# Mutating a nanobody against 3-oxoadipate enol-lactonase

Target, an alphaproteobacterial 3-oxoadipate enol-lactonase: MPIATASDGCPINYQVEGPASAPALMLCNSLGTNLHMWDEQATLWSQHFRLIRYDRRGHGQSGAPKGPYTMDMLGRDALAVADAAGARTFNWCGLSMGGMVGQWMGANARDRVQRLVLSNTHYYYDDKQPWNDRIKFARDNGLAKLSGPQMERWFTAAFRERSPQAVNKIVEMFVATKLDGFLGCCEAVRDMDFRASTPTITAPAMVIVGSKDPATLPEYGEAIHKMIKGSKITSFEAAHLSNVEQPKPYGEAVLNFLTEK

Starting nanobody (both chains numbered sequentially): QVQLAESGGGLVQAGGSLRLSCAASGRTDKLYEMGWFRQAPGKERDFVAGIIPLIGKTYYADSVKGRFTITRDNYKNTLYLQMDSLKPEDTAVYYCKGDTINPDSYAISEVWGQGTLVTVSS

Predicted structure:
């Protein structure tokens, strides 16, 4: 798979599929996953887009330098991927941390972003302590011990019962994440503050919430929707990884939004 | 909440085998890690074996590697310790332990069984 080089030299693994002349769509992951997080949508979306997926630093096949990371750094990594893939402009679909990078894109790379999907995400954490607690736990115990509680937040109990293979695929991505990368990303999320910048986003945007999402509450998405004038909001009966838990309705809703006009 | 109950202890000659069981009841969906510990007379409680059920990863103390096997029956909510090639130094009270993790604070809460005595005669 091809490699983009971040400004600090970090190698970023990415993948491109779909028609070479189609509009570009960049996908950005939740923390603790790799580019295969989007497999349930890839067949549908690659019929309509030049689909660009990448592994965030610290994840998958990408380099994992020590942190701290910042959303500015992570946004510039995504731009390095877009440049390496030859995508001067692109649509964006980001989930959780990918929605946070998406807000950075919409505010800081306006000339690059066409339409913006911000899924299961947030814009500012007033109380830093839960993130500091997560950092400490992961540092002291490793990601394997965190995997159980993490899946409980990412999927409803009903989904974990009916689709254990889908959950296990995500578990494998999570435990394979490099610890330094995980910790650096936690620091970026803890320290982000998009309160001033998210309202400046002018790209057409759709916010997605999971009605059962305990990690990024539906109210967080409702707030982002209010901040971005003219944006749309939609909800799925799912927890945090709504694209995995509700793969067909999620895939269709994103496609419809990105192709309307 | 969660309760753990060990069974299967007893007296066995050196070189023999025993299988310990730990039945879990209550909110067993919150047991993110389980394991066996042992306490010999006059000594501290020592780690023997552990398992992370979600990923099936197992861990063993060096003193028991190759002789002991930890397994879990998810249907029965039961943890097992198969102990083979037992030695007199394996004589101890064996405890089942489970860890719960608060998903918001990440505080670890430990649950212990009552223990089951294993005596290995020389």
């Amino acid at each position: 798979m091809p490699i983009a080089t971040a400004s600090d030299g970090c190698p970023i693994n990415y993948q491109v599929e779909g028609p070479a002349s189609a509009p570009a769509l960049m996908l950005c992951n939740s923390l603790g996953t790799n580019l295969h997080m989007w497999d349930e949508q890839a067949t549908l979306w690659s019929q309509h887009f030049r689909l660009i997926r990448y592994d965030r630093r610290g994840h998958g096949q990408s380099g994992a330098p020590k942190g701290p990371y910042t959303m500015d750094m992570l946004g510039r990594d995504a731009l390095a991927v877009a440049d390496a893939a030859g995508a001067r402009t692109f649509n964006w679909c980001g989930l959780s941390m990918g929605g946070m990078v998406g807000q950075w894109m919409g505010a800081n790379a306006r000339d690059r972003v066409q339409r913006l999907v911000l899924s299961n995400t947030h814009y500012y954490y007033d109380d830093k302590q839960p993130w500091n607690d997560r950092i400490k736990f992961a540092r002291d115990n490793g990601l394997a011990k965190l995997s159980g509680p993490q899946m409980e937040r990412w999927f409803t109990a009903a989904f974990r019962e009916r689709s254990p293979q889908a959950v296990n695929k995500i578990v494998e991505m999570f435990v394979a994440t490099k610890l330094d990368g995980f910790l650096g990303c936690c620091e970026a999320v803890r320290d982000m503050d998009f309160r001033a910048s998210t309202p400046t986003i002018t790209a057409p945007a759709m916010v997605i919430v999971g009605s059962k999402d305990p990690a990024t509450l539906p109210e967080y998405g409702e707030a982002i929707h209010k901040m971005i004038k003219g944006s749309k909001i939609t909800s799925f009966e799912a927890a945090h990884l709504s694209n995995v838990e509700q793969p067909k309705p999620y895939g269709e809703a994103v496609l419809n939004f990105l192709t309307e006009k | 909440q969660v309760q753990l109950a060990e069974s299967g202890g007893g007296l066995v000659q050196a070189g023999g085998s025993l299988r310990l069981s730990c039945a879990a009841s209550g909110r067993t969906d919150k047991l993110y890690e389980m394991g066996w510990f042992r306490q010999a007379p006059g000594k501290e409680r020592d780690f023997v074996a552990g398992i992370i059920p979600l990923i099936g990863k197992t861990y063993y103390a060096d003193s028991v590697k190759g002789r002991f096997t930890i397994t879990r029956d998810n249907y029965k909510n039961t943890l097992y310790l198969q102990m083979d090639s037992l030695k007199p130094e394996d004589t101890a009270v064996y405890y089942c332990k489970g860890d719960t993790i608060n998903p918001d604070s990440y505080a670890i809460s430990e649950v212990w069984g009552q223990g089951t005595l294993v005596t290995v005669s020389s």

Nothing was measured in the lab: every structure and outcome here was computed.

## E33D + S109Y

The E33D + S109Y mutant was predicted to bind better than the starting nanobody and became the reference. In CDR1, the shorter D33 kept the glutamate's packing and salt bridge with target K145, while position 109 in CDR3 made no lasting contact as either residue. The binder's I101 newly reached K145, and its P103 reached target P149. CDR3 may have settled closer, but neither mutation could be credited alone.

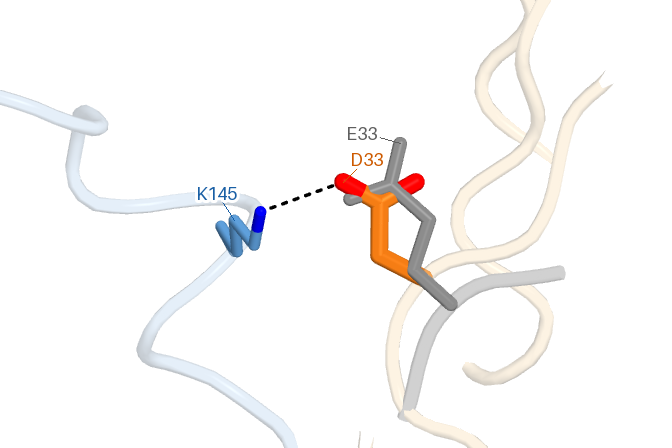
E33D beside target K145, with the old side chain gray, the new one orange and target residues blue. Throughout, dashed lines are the polar contacts of just the one model drawn; the text follows the consensus of the predictions, so the two can differ.

## D99G

With D99G, the modelled hold on the target was looser than the reference's. D99 in CDR3 had also formed a salt bridge with target K145, which glycine could not replace. Binder I101 lost K145, and binder Y106 lost target F137. New hydrogen bonds, from binder Y59 to K145 and from the P103 backbone to target R153, apparently did not compensate.

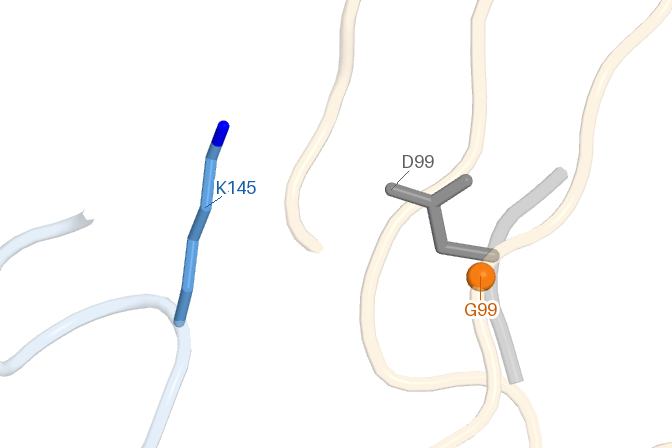
D99G and target K145.

## D33T

Predicted engagement waned with D33T. Threonine still lay against target K145 but had no charge to pair with it. The binder's D99 salt bridge and I101 contact with that lysine went too, as did the contact between binder I55 and target A144. The acid at 33 may therefore have held K145 in place for its other partners.

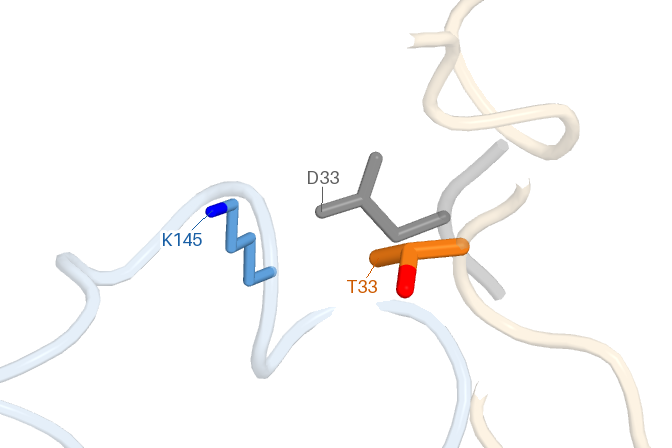
D33T and target K145.

## K57P + D104T

With K57P + D104T, the nanobody was expected to grip far worse, and the model could not place it reliably. K57 in CDR2 had only grazed target A144, whereas D104 in CDR3 had formed a salt bridge with target R153. Losing that charge pair could have been responsible, but so could proline's constraint on the backbone.

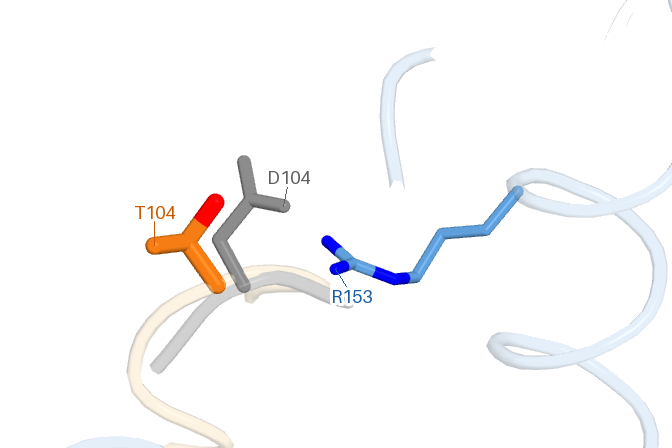
D104T and target R153.

## Y32I + Y106Q

Y32I + Y106Q seemed to hurt predicted binding badly, leaving the binding mode uncertain. Y32 in CDR1 had rested on target G148 and P149 and hydrogen-bonded to E152. Y106 in CDR3 had lain against target D133, R134, F137 and L146, with a hydrogen bond to R134. Polar glutamine was plausibly a poor match for that partly hydrophobic patch, though both rings went at once and the blame could not be divided.

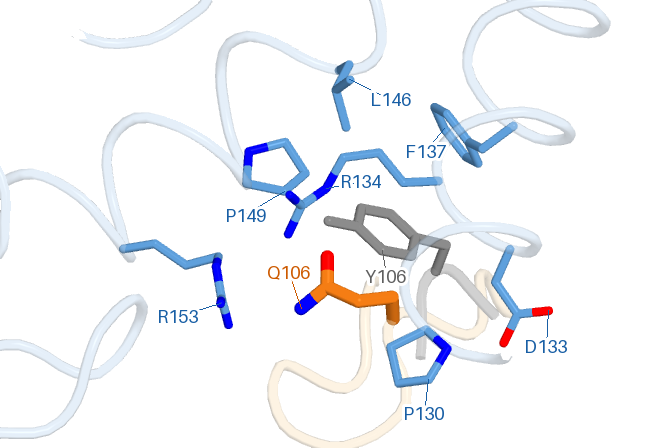
Y106Q, overlaid on the reference pose, among target residues including D133, R134, F137 and L146.

## L31I + K57R

Computed binding deteriorated with L31I + K57R. Position 31 in CDR1 had no persistent target contact before or after, and R57 brushed target A144 much as the lysine had. Elsewhere, binder Y106 lost target F137 while the P103 backbone gained a hydrogen bond to target R153. The mutated residues' own contacts did not explain the decline.

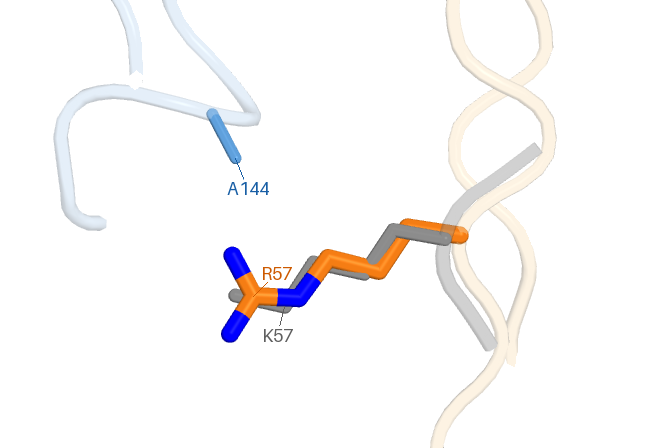
K57R and target A144.

## L54M + Y106K

The L54M + Y106K mutant was predicted to bind far worse, with no trustworthy placement on the target. L54 in CDR2 had fitted against target S147 and V171, and methionine offered a more flexible hydrophobic chain. Lysine at 106 would have brought positive charge near target R134 and F137. That looked the likelier problem, although L54M was never tested alone.

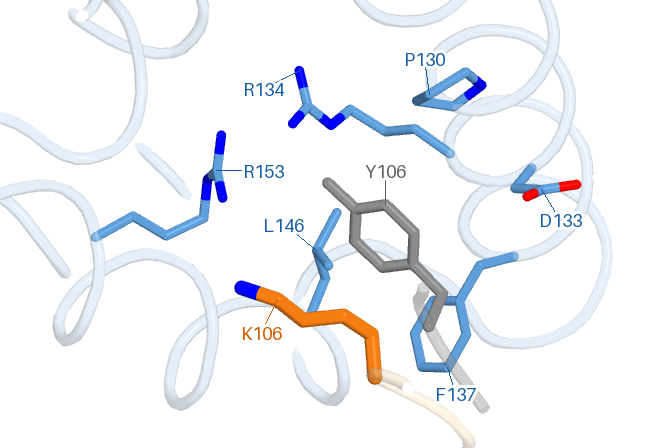
Y106K, overlaid on the reference pose, among target residues including D133, R134, F137 and L146.

## Y106F

Y106F left the modelled hold neither firmer nor looser, and the reference kept its tyrosine. Phenylalanine preserved the contacts with target D133, R134, F137 and L146 but gave up the hydrogen bond to R134. The hydroxyl thus appeared dispensable, suggesting that nonpolar packing did the work here.

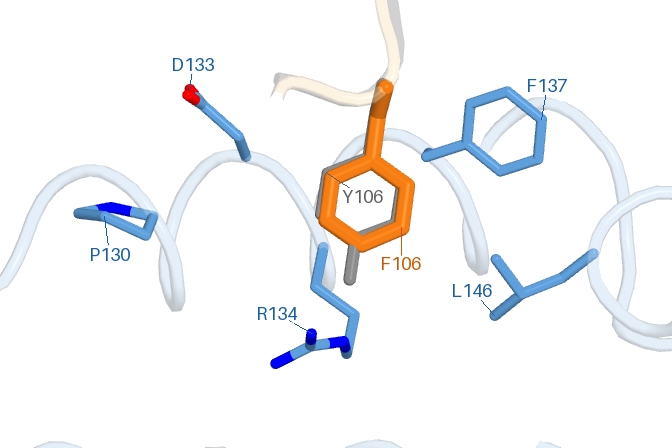
Y106F among target residues including D133, R134, F137 and L146.

## I55V

Predicted engagement strengthened with I55V, which joined the reference. In CDR2, isoleucine had touched target A144 and V175; valine, one carbon smaller, kept only V175. Meanwhile the binder's Y32 and P103 both gained packing against target E152. Trimming this side chain may have let the other loops sit more snugly.

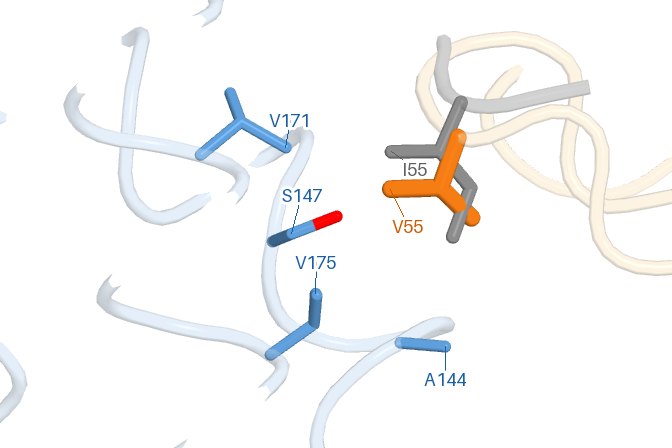
I55V with target A144, S147, V171 and V175.

## Y32G

With Y32G, the nanobody was expected to grip far worse than the updated reference, and no dependable pose emerged. The tyrosine had covered target G148, P149 and E152 and hydrogen-bonded to E152. Glycine removed the side chain and gave the backbone more freedom, so lost packing, a floppier CDR1 or both could have been at fault.

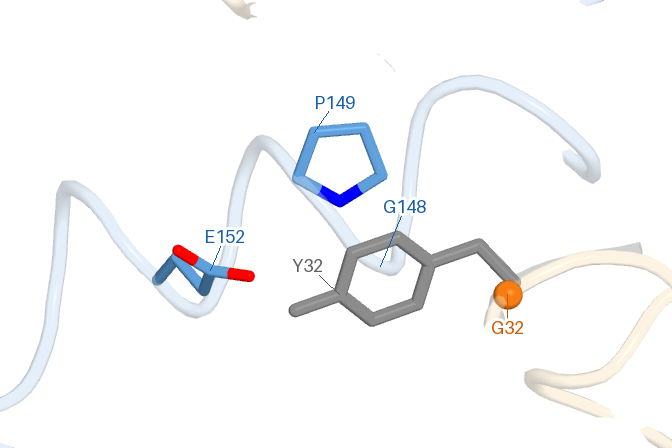
Y32G, overlaid on the reference pose, with target G148, P149 and E152.

## I101R + I108T

I101R + I108T appeared to damage predicted binding severely, and the model could not dock the mutant convincingly. Both CDR3 isoleucines had leaned on target F137, with I101 also touching K145 and P149. Arginine would have put positive charge beside K145, and threonine would have offered F137 less nonpolar surface. Either could have spoiled this hydrophobic cluster.

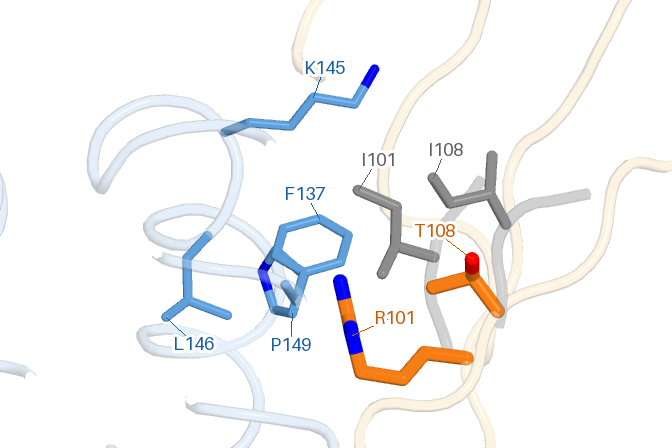
I101R + I108T with target F137, K145, L146 and P149.

## Y32D

Computed binding held roughly steady with Y32D, which was not carried forward. Aspartate still touched target P149, but lost the packing on G148 and E152 and the hydrogen bond, and it sat near E152's like charge. The contacts did not explain this tolerance. Set beside Y32G, it suggested that position 32 needed a side chain, perhaps to meet P149 or steady the loop, but not necessarily a ring.

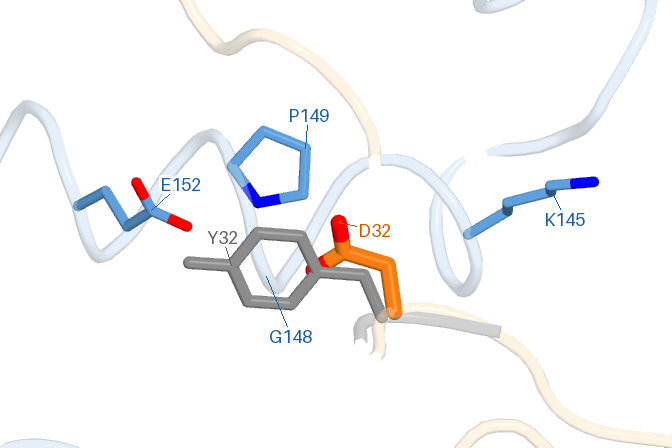
Y32D with target K145, G148, P149 and E152.

## D33Y + D104E

The D33Y + D104E mutant was predicted to bind far worse. Y33 lay against target K145 without the salt bridge, while the longer E104 kept its salt bridge with target R153. Binder Y32 and P103 lost their packing on target E152, and binder V55 lost target V175. The earlier D33T result pointed toward the missing charge at 33, though a contribution from D104E could not be excluded.

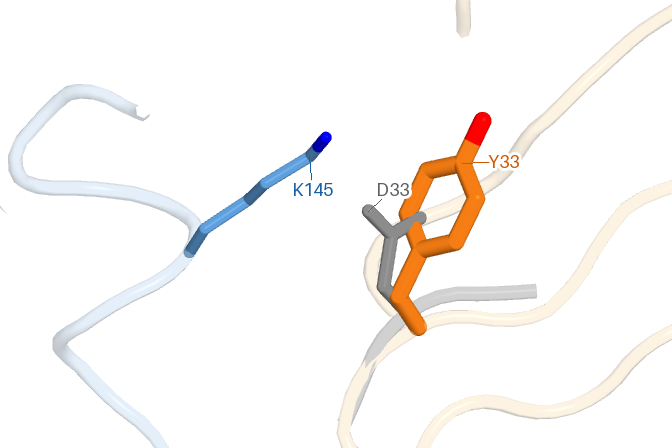
D33Y and target K145.

## Y106I

With Y106I, the modelled hold was firmer, and this mutant became the reference. Isoleucine kept target D133, R134 and F137 but gave up L146 and the tyrosine's hydrogen bond. The binder's P103 backbone now hydrogen-bonded to R134, while V55 lost target V175. Together with Y106F, this suggested that the site suited a hydrophobic side chain, and that a smaller one let the CDR3 backbone approach R134.

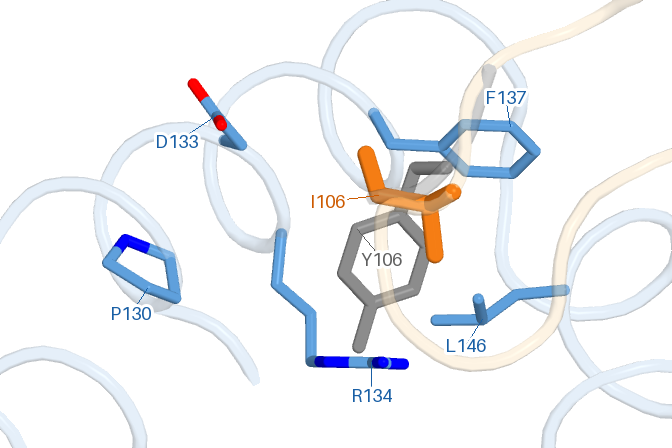
Y106I among target residues including D133, R134, F137 and L146.

## D33Q + S105D

Predicted engagement fell sharply with D33Q + S105D, leaving no credible pose. Glutamine removed the charge that had paired with target K145. S105 in CDR3 had only skimmed target D133, and aspartate there would have set one acid near another. Both changes looked electrostatically unfavorable, but their effects were not separated.

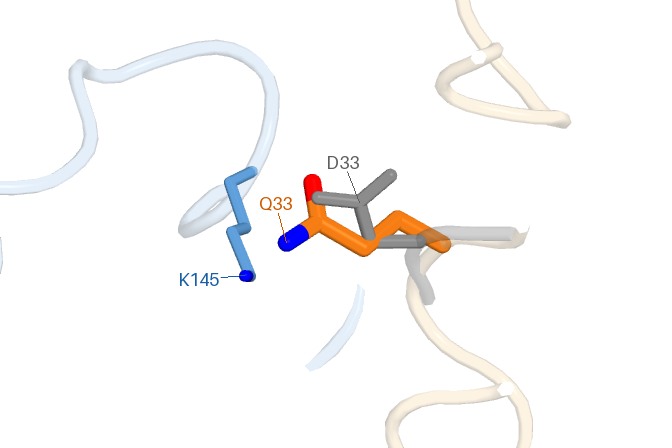
D33Q, overlaid on the reference pose, with target K145.

## The final design and the target's preferences

The best design carried E33D + I55V + Y106I + S109Y. It was predicted to bind far better than the starting nanobody, with a confidently modelled interface.

Final sequence: QVQLAESGGGLVQAGGSLRLSCAASGRTDKLYDMGWFRQAPGKERDFVAGIIPLVGKTYYADSVKGRFTITRDNYKNTLYLQMDSLKPEDTAVYYCKGDTINPDSIAIYEVWGQGTLVTVSS

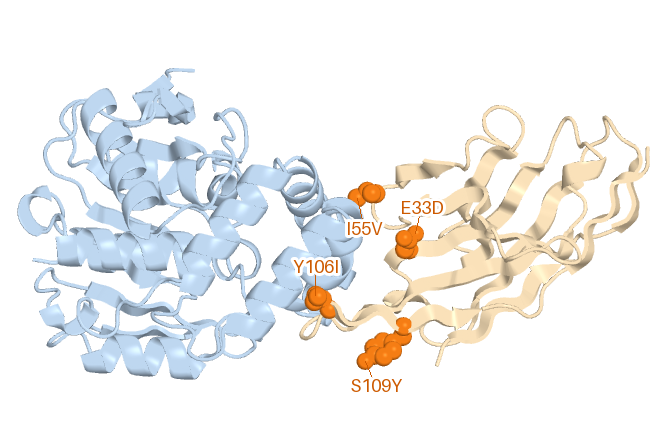
The final complex, with the target pale blue, the nanobody pale orange and side chains that differ from the start as orange spheres.

The predictions favored acidic side chains at binder positions 33 and 99, both paired with target K145. Every mutant that removed either charge fared worse. Around target F137 they favored hydrophobic residues at binder positions 101, 106 and 108, with isoleucine outperforming tyrosine at 106. Mutants with polar or positive residues there did very poorly, though always with two mutations at once.

In CDR2, the models preferred valine to isoleucine at 55, with I52 against target A144 and K145 and L54 against target S147 and V171. Binder position 32, over target P149, accepted tyrosine or aspartate. Salt bridges from binder K30 to target E152 and from binder D104 to target R153, along with the P103 backbone bond to target R134, completed the interface, although none was tested in isolation.

Above all, the predictions argued against neutralizing the acids around target K145, putting glycine at binder position 32, or bringing polar or positive side chains up against target F137.